User: The target is the DRBM domain of Ribonuclease 3 from Gloeobacter violaceus: NHKSALQELTQKLAAGELPEYRLVDPGPPFRYEVWALGRLWGSGEGPSKKLAQQRAARGAYAALRS
The starting nanobody is: QVQLVESGGGLAKPGGSLRLSCVATGTDAALSDKGWYRQAPGKDRELVAEIKIIGDINYADSVKGRFTISRDDAKNAVYLQMSDLKSEDTAVYYCNIQEKRGLAPVGGDADYWGQGTRVTVSS

Co-folded model of the target and the binder:
């Protein structure tokens, strides 16, 4: 679950920091951006808001690990 | 505006120890991968050790078990403890800081290098 993994990582990097998911295309397909630590880390699209957010989180998690 | 100050190099005998330090200003300590590279005369620069923002640590095979990388985010610093030094460790050592910037507001990760600190290992 990349949303949970991302949340754990942002909390580790800055106490109290939570990822913020911003709807940028109301869709369908829905498109979300995920912001954390004052920066945009990833985006994702999907047929549902939940899947779009999960895909955004996967991209952000990969960017922070790279 | 970004400055990296390296220290701790010098002359050592085989089997000896040195501790390299790199202190940065102008970068975000928590959002930076940090590492040490080295370049011996006539050779390409190679990774020695790195510590990622997520905490993962990677070492070159040639230094595993002898060198230890660490970081101190309060000081925006990265260190290399070198032990059991060998002549093949002779090189100029460079601090590297890769600031992760994501995609916005200012995109494009930034890559910063120190000026280098010389380590000479000889009997």
């Amino acid at each position: 679950n990349h949303k949970s993994a991302l949340q754990e990582l942002t909390q580790k990097l800055a106490a109290g920091e939570l990822p913020e998911y911003r709807l940028v295309d109301p869709g369908p397909p829905f498109r979300y951006e995920v912001w954390a630590l004052g920066r945009l880390w990833g985006s994702g699209e999907g047929p549902s808001k939940k899947l779009a957010q999960q895909r955004a989180a996967r991209g952000a998690y990969a960017a922070l690990r790279s | 505006q970004v400055q990296l100050v390296e220290s701790g190099g010098g002359l050592a005998k085989p089997g000896g120890s040195l501790r390299l330090s790199c202190v940065a200003t102008g970068t975000d300590a928590a959002l930076s991968d940090k590492g040490w590279y080295r370049q011996a005369p006539g050779k390409d620069r190679e990774l020695v050790a790195e510590i990622k923002i997520i905490g993962d640590i990677n070492y070159a095979d040639s230094v595993k078990g002898r060198f230890t990388i660490s970081r101190d985010d309060a000081k925006n610093a990265v260190y290399l403890q070198m032990s059991d030094l060998k002549s093949e460790d002779t090189a100029v050592y460079y601090c590297n800081i890769q600031e992760k910037r994501g995609l916005a507001p200012v995109g494009g990760d930034a890559d910063y290098w120190g000026q280098g600190t010389r380590v000479t290992v000889s009997s």
How does it sit?

Reply: Numbering runs sequentially along each chain, and all structures and binding outcomes here are computed, not measured. In CDR1, L31 rests against target L37, R39 and W41. CDR2 faces the target's helices: I53 contacts L13 and L64, I54 contacts L9 and R65, D56 forms a salt bridge with R65, and K52 hydrogen-bonds to the backbone of the terminal S66. CDR3 follows a target strand, with L103 and A104 bonding backbone to backbone with L40, K100 against W41 and P105 against R39. This design is our template until a mutant outperforms it.

User: What does D33V/K100Y/R101Y/A104Q do?

Reply: It gives a predicted loss. K100 on target W41 and A104 on L40 both become bulkier, which may crowd the strand, but the mutant has no reliable placement to check this against.

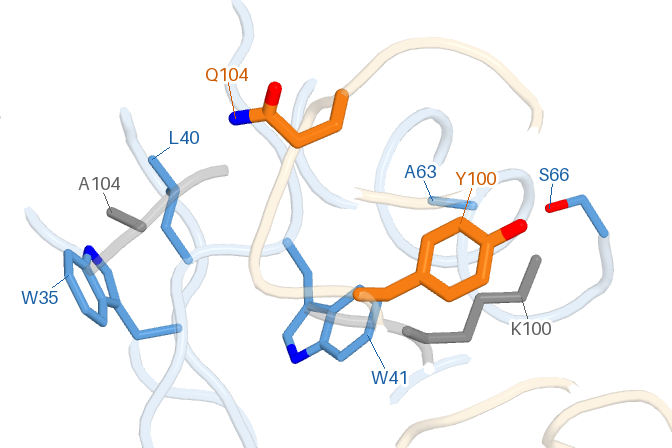
K100Y and A104Q near target L40, W41 and S66, with old side chains gray, new ones orange and target residues blue. Each close-up shows one of several predicted models, with close polar atoms joined by dashes; some don't hold up in repeat predictions, and the text doesn't count them.

User: And K52R/I53L/L103I/A104D?

Reply: Predicted affinity is essentially unchanged, so the template stays. I103 keeps the backbone bond to target L40 and also reaches W41 and G42. Against that, D104 gives up its bond to L40, R52 loses the one to S66, and L53 holds L13 but not L64. These changes may offset each other.

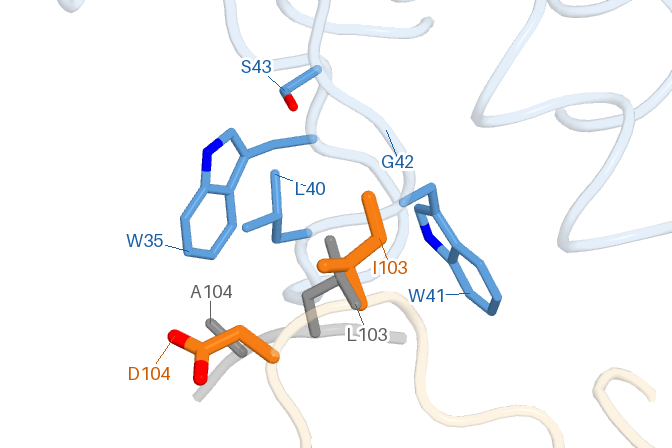
L103I and A104D beside target L40, W41 and G42.

User: What about I54L/D56Y/G102W/L103F?

Reply: That is predicted to impair binding, and no dependable pose emerges. Y56 cannot form a salt bridge with target R65, and large rings at 102 and 103 may not fit along the strand.

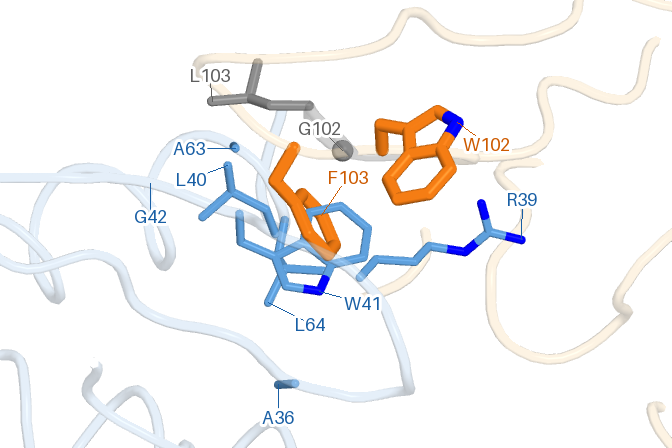
L103F and G102W overlaid on the template's pose, near target R39, L40 and W41.

User: How does A30L/I53L fare?

Reply: Predicted affinity increases, and this becomes the template. A30 only grazes target L13, whereas the longer L30 packs against it. L53 also sits on L13, though the contacts from 53 to L64 and from P105 to R39 go. Better hydrophobic cover of L13 is a plausible cause, but neither mutation appears alone.

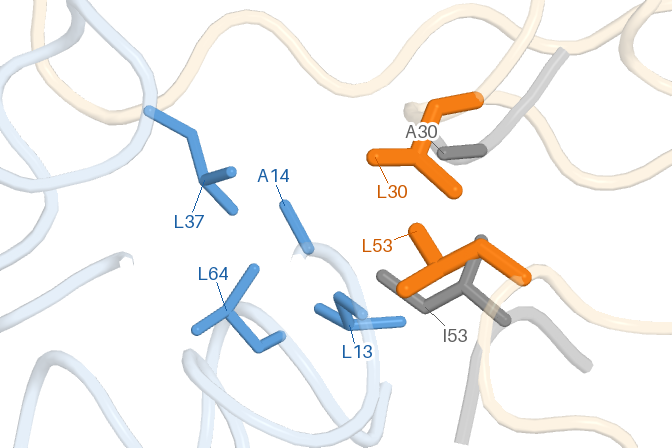
I53L and A30L around target L13, L37 and L64.

User: What happens with L53D/I54L?

Reply: There is a large predicted loss, and the binder's position becomes uncertain. Aspartate puts a charge where leucine covers target L13, which is probably costly. The altered branching at 54, beside L9 and R65, could contribute too.

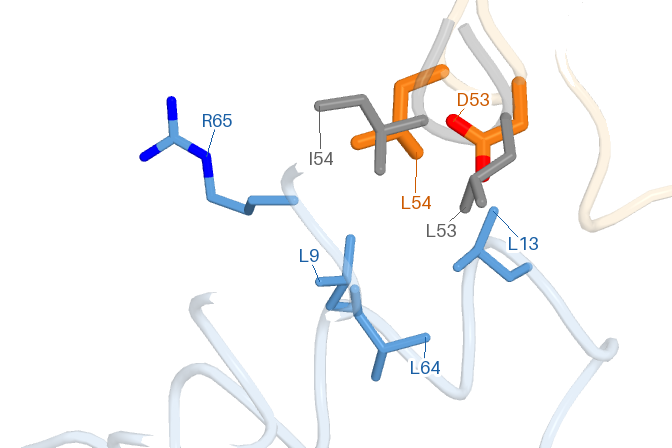
I54L and L53D facing target L9, L13, L64 and R65.

User: And R101L/L103I?

Reply: The prediction hardly moves, and neither mutation is kept. Binder position 101 just skims target R39 and L40 as either residue, while I103 reproduces leucine's backbone bond to L40 and its packing from L40 to G42.

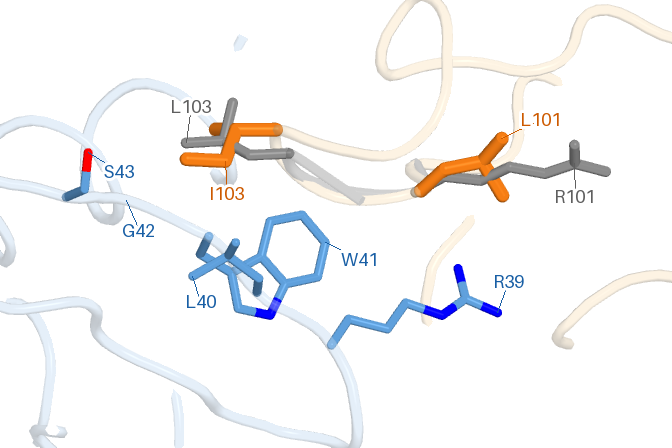
L103I and R101L along target R39 to S43.

User: What of L31I/I54K/L103F?

Reply: Predicted affinity decreases sharply, with no trustworthy pose. Lysine at 54 would bring positive charge to target L9 and R65, an unlikely match. Reshaping 31 against W41 or adding a ring at 103 could also matter.

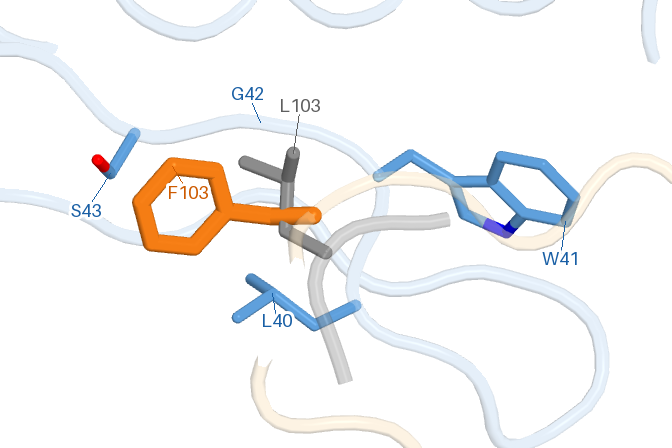
L103F next to target L40, W41 and G42.

User: How about L30F/L31V/E99R?

Reply: Predicted binding is about level, so the template stands. F30 loosens the contact with target L13, V31 keeps R39 and W41 but misses L37, and R99 replaces a salt bridge to R39 with like charges. All of that looks unfavorable, so the contacts don't explain the result.

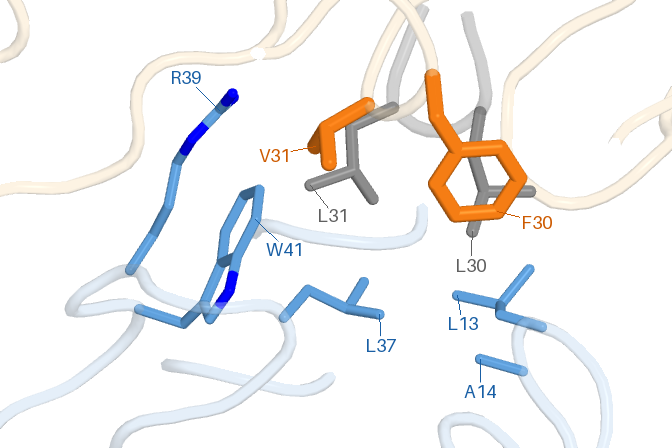
L31V and L30F near target L13, L37, R39 and W41.

User: What does L53Y/L103I give?

Reply: A predicted loss, without a credible binding position. Since I103 is tolerated in earlier mutants, suspicion falls on Y53, whose ring may be too large for the spot beside target L13.

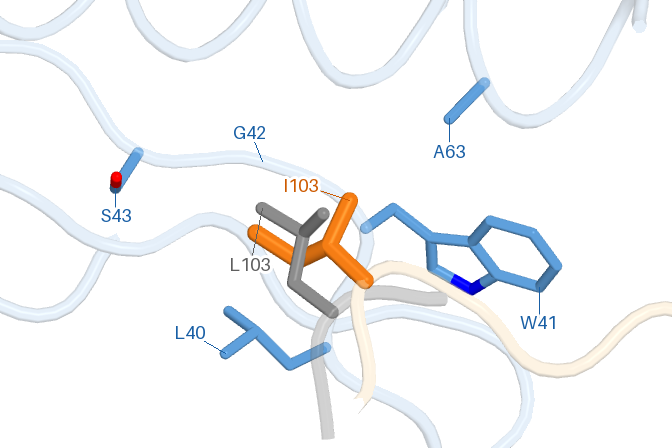
L103I with target L40, W41 and G42.

User: And D33N/D56E/L103I?

Reply: This brings a large predicted gain and becomes the template. D33 only brushes target S66, but N33, whose amide can donate a hydrogen bond, binds its backbone as K52 lets go. R101 gains packing and a backbone bond at target R39, and P105 returns there, while D28 loses its salt bridge to it. E56 makes no lasting contact, and I103 keeps its bond to L40. N33 is an appealing explanation, though it is not isolated.

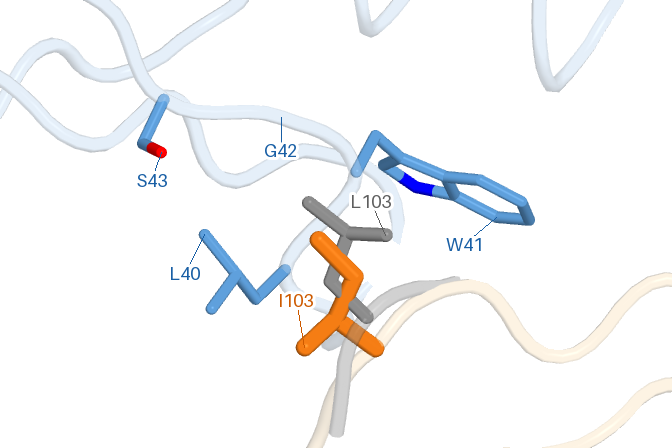
L103I against the target strand from L40 to S43.

User: What about L53Y/I54V/R101K/A104F?

Reply: It is predicted to impair binding severely, and the pose is unresolved. Rings replace L53, which now contacts target L13 and L64, and little A104 on L40. Crowding is plausible, but the subtler changes at 54 and 101 cannot be excluded.

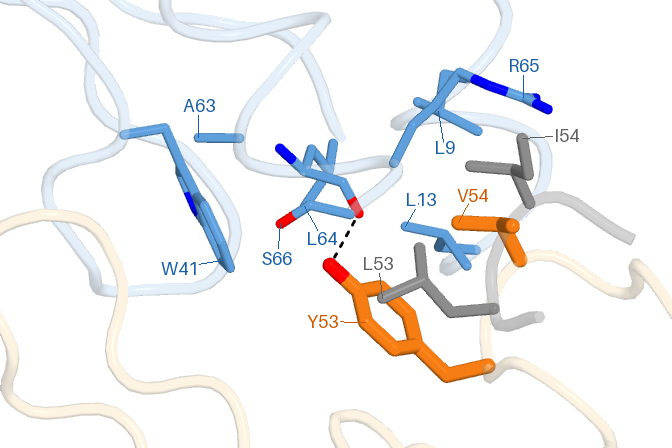
I54V and L53Y near target L9, L13, L64 and R65.

User: How does K52F/L53N/A104H do?

Reply: Predicted affinity decreases steeply. N53 hydrogen-bonds to the backbone of target L64 but stops packing on L13 and L64, and I54 leaves L9. H104 loses L40, R101 loses R39, and F52 merely grazes S66. New salt bridges from E56 to R65 and E99 to R39 apparently cannot make up for this.

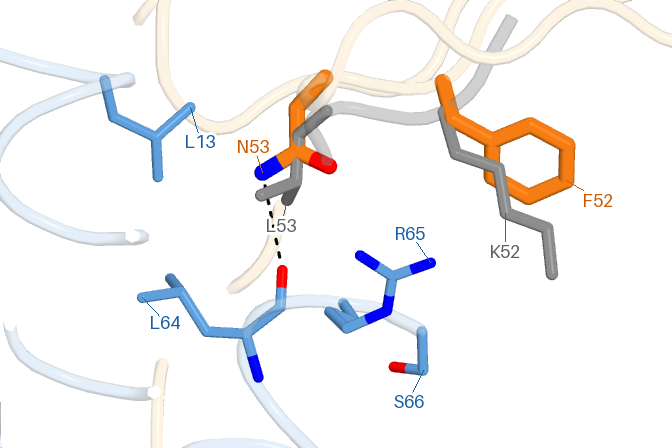
L53N and K52F beside target L13, L64, R65 and S66.

User: And I54Q/I103N?

Reply: The result is a large predicted loss. Q54 retains a backbone bond to target K12 but no longer packs on L9 or R65. N103 still bonds to and contacts L40, although neighboring A104 loses its backbone bond and R101 leaves R39. Both sites seem to prefer hydrophobic side chains, but their shares cannot be separated.

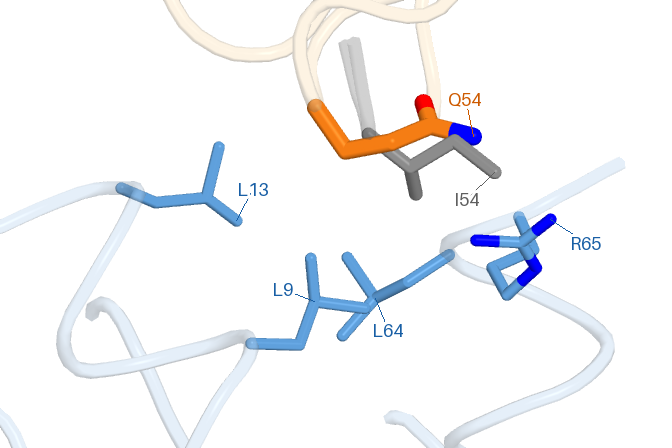
I54Q facing target L9, L13 and R65.

User: What happens with D28N/I54V?

Reply: There is no appreciable predicted change, and the template is retained. Neither residue at 28 has a steady contact. V54 drops the backbone bond to target K12 but preserves packing on L9 and R65. Set beside Q54, this suggests the packing matters more than the bond.

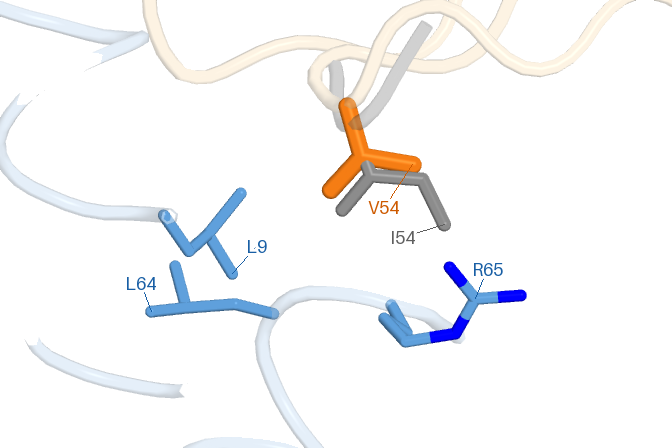
I54V with target L9, L64 and R65.

User: What of Q98L/K100D/A104H?

Reply: Predicted affinity decreases greatly, and no convincing complex forms. Q98 has no stable contact to lose, but K100 lies on target W41 and hydrogen-bonds to S66. A short, negative aspartate probably does neither, and H104 may again disturb the contact with L40.

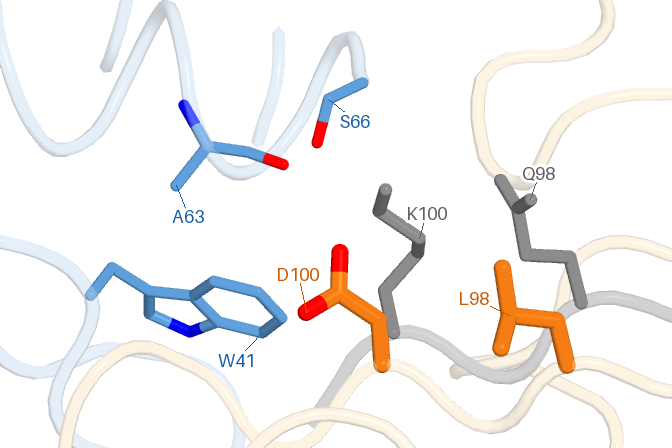
K100D and Q98L near target W41, A63 and S66.

User: How about K34R/L53I/I103L/A104S?

Reply: This one is a predicted loss. S104 disengages from target L40, I53 keeps L13 but misses L64, and R101 and P105 leave R39, although other binder residues move onto it. L103 still holds the strand, and 34 stays out of contact. Small setbacks may be adding up.

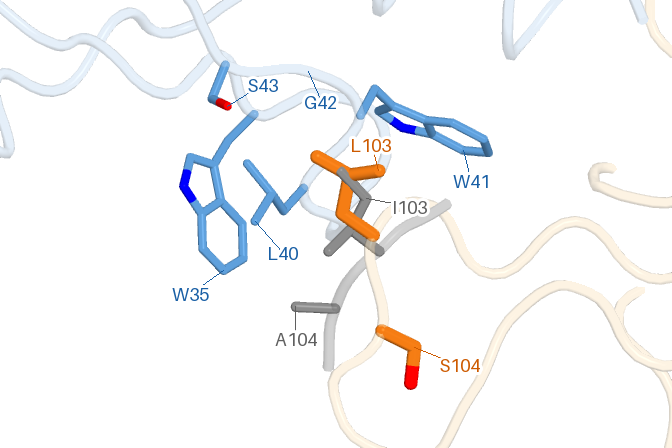
I103L and A104S beside target L40, W41 and G42.

User: And L31Y/N33Q/A104Q?

Reply: It is predicted to impair binding substantially. Y31 trades target W41 for R39, the longer Q33 loses the bond to the S66 backbone, and Q104 touches L40 without its backbone bond. K100 also releases S66, so a weaker hold on the target's terminus may be part of the cause.

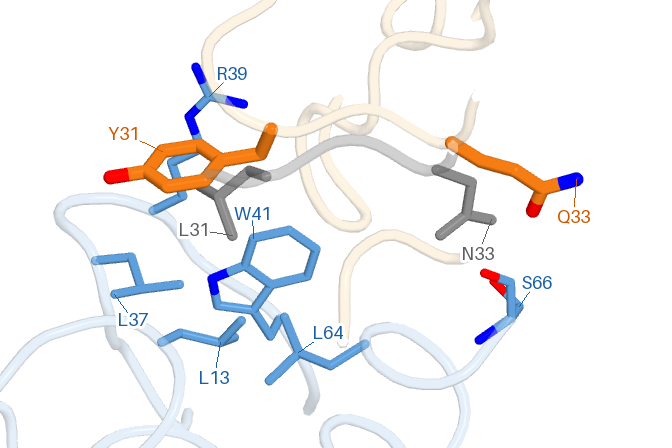
L31Y and N33Q near target L37, R39, W41 and S66.

User: What does I54V/K100R/R101L/A104G do?

Reply: Predicted affinity increases, making this the template. Like lysine, R100 lies on target W41 and bonds to S66, but it adds hydrogen bonds to the backbones of A63 and S66, as suits a guanidinium group. Its own backbone takes over the bond to R39, which L101 now hardly touches. V54 keeps L9 and R65, while G104 gives up its bond to L40. Elsewhere, L30 regains L13, and D28 and L31 return to R39. R100 is the likeliest contributor, though the mutations come together.

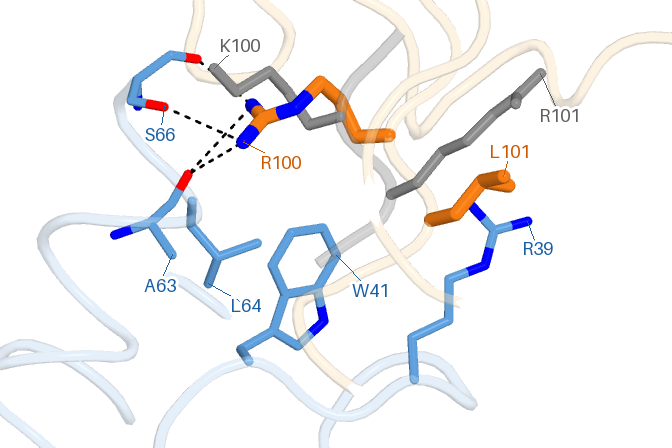
K100R and R101L near target R39, W41, A63 and S66.

User: Which design is best overall?

Reply: The one carrying A30L/D33N/I53L/I54V/D56E/K100R/R101L/L103I/A104G: QVQLVESGGGLAKPGGSLRLSCVATGTDALLSNKGWYRQAPGKDRELVAEIKLVGEINYADSVKGRFTISRDDAKNAVYLQMSDLKSEDTAVYYCNIQERLGIGPVGGDADYWGQGTRVTVSS
It shows a large predicted gain over the start, with moderate confidence in the modelled interface.

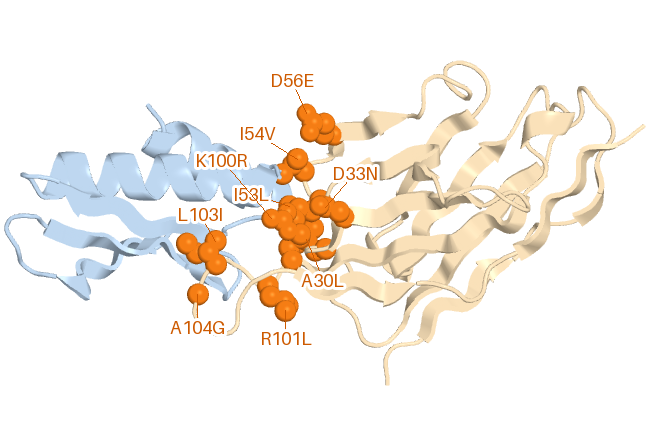
The final complex, with the target pale blue, the binder pale orange and side chains that differ from the start as orange spheres.

User: So what does this target want from a binder?

Reply: The predictions favor aliphatic side chains against its helices: leucine at binder 30 and 53 for target L13, and valine or isoleucine at 54 for L9 and R65. Along the strand, they favor leucine at 31 against L37, R39 and W41, and isoleucine or leucine at 103, bonded backbone to backbone with L40.

At the target's terminus, they favor hydrogen-bond donors: asparagine at 33, and a long, positive residue at 100 that also lies on W41, arginine in the best design. Those contacts may differ if the target chain continues past S66. Salt bridges from D28 to R39 and E56 to R65 come and go without tracking the outcome, so they seem secondary.

Mutants with polar, charged or aromatic residues at 53, polar or charged ones at 54, or phenylalanine at 103 all show predicted losses. Alanine or glycine looks safest at 104, though aspartate is tolerated in one mutant. Because every mutant combines several mutations, these preferences remain inferences.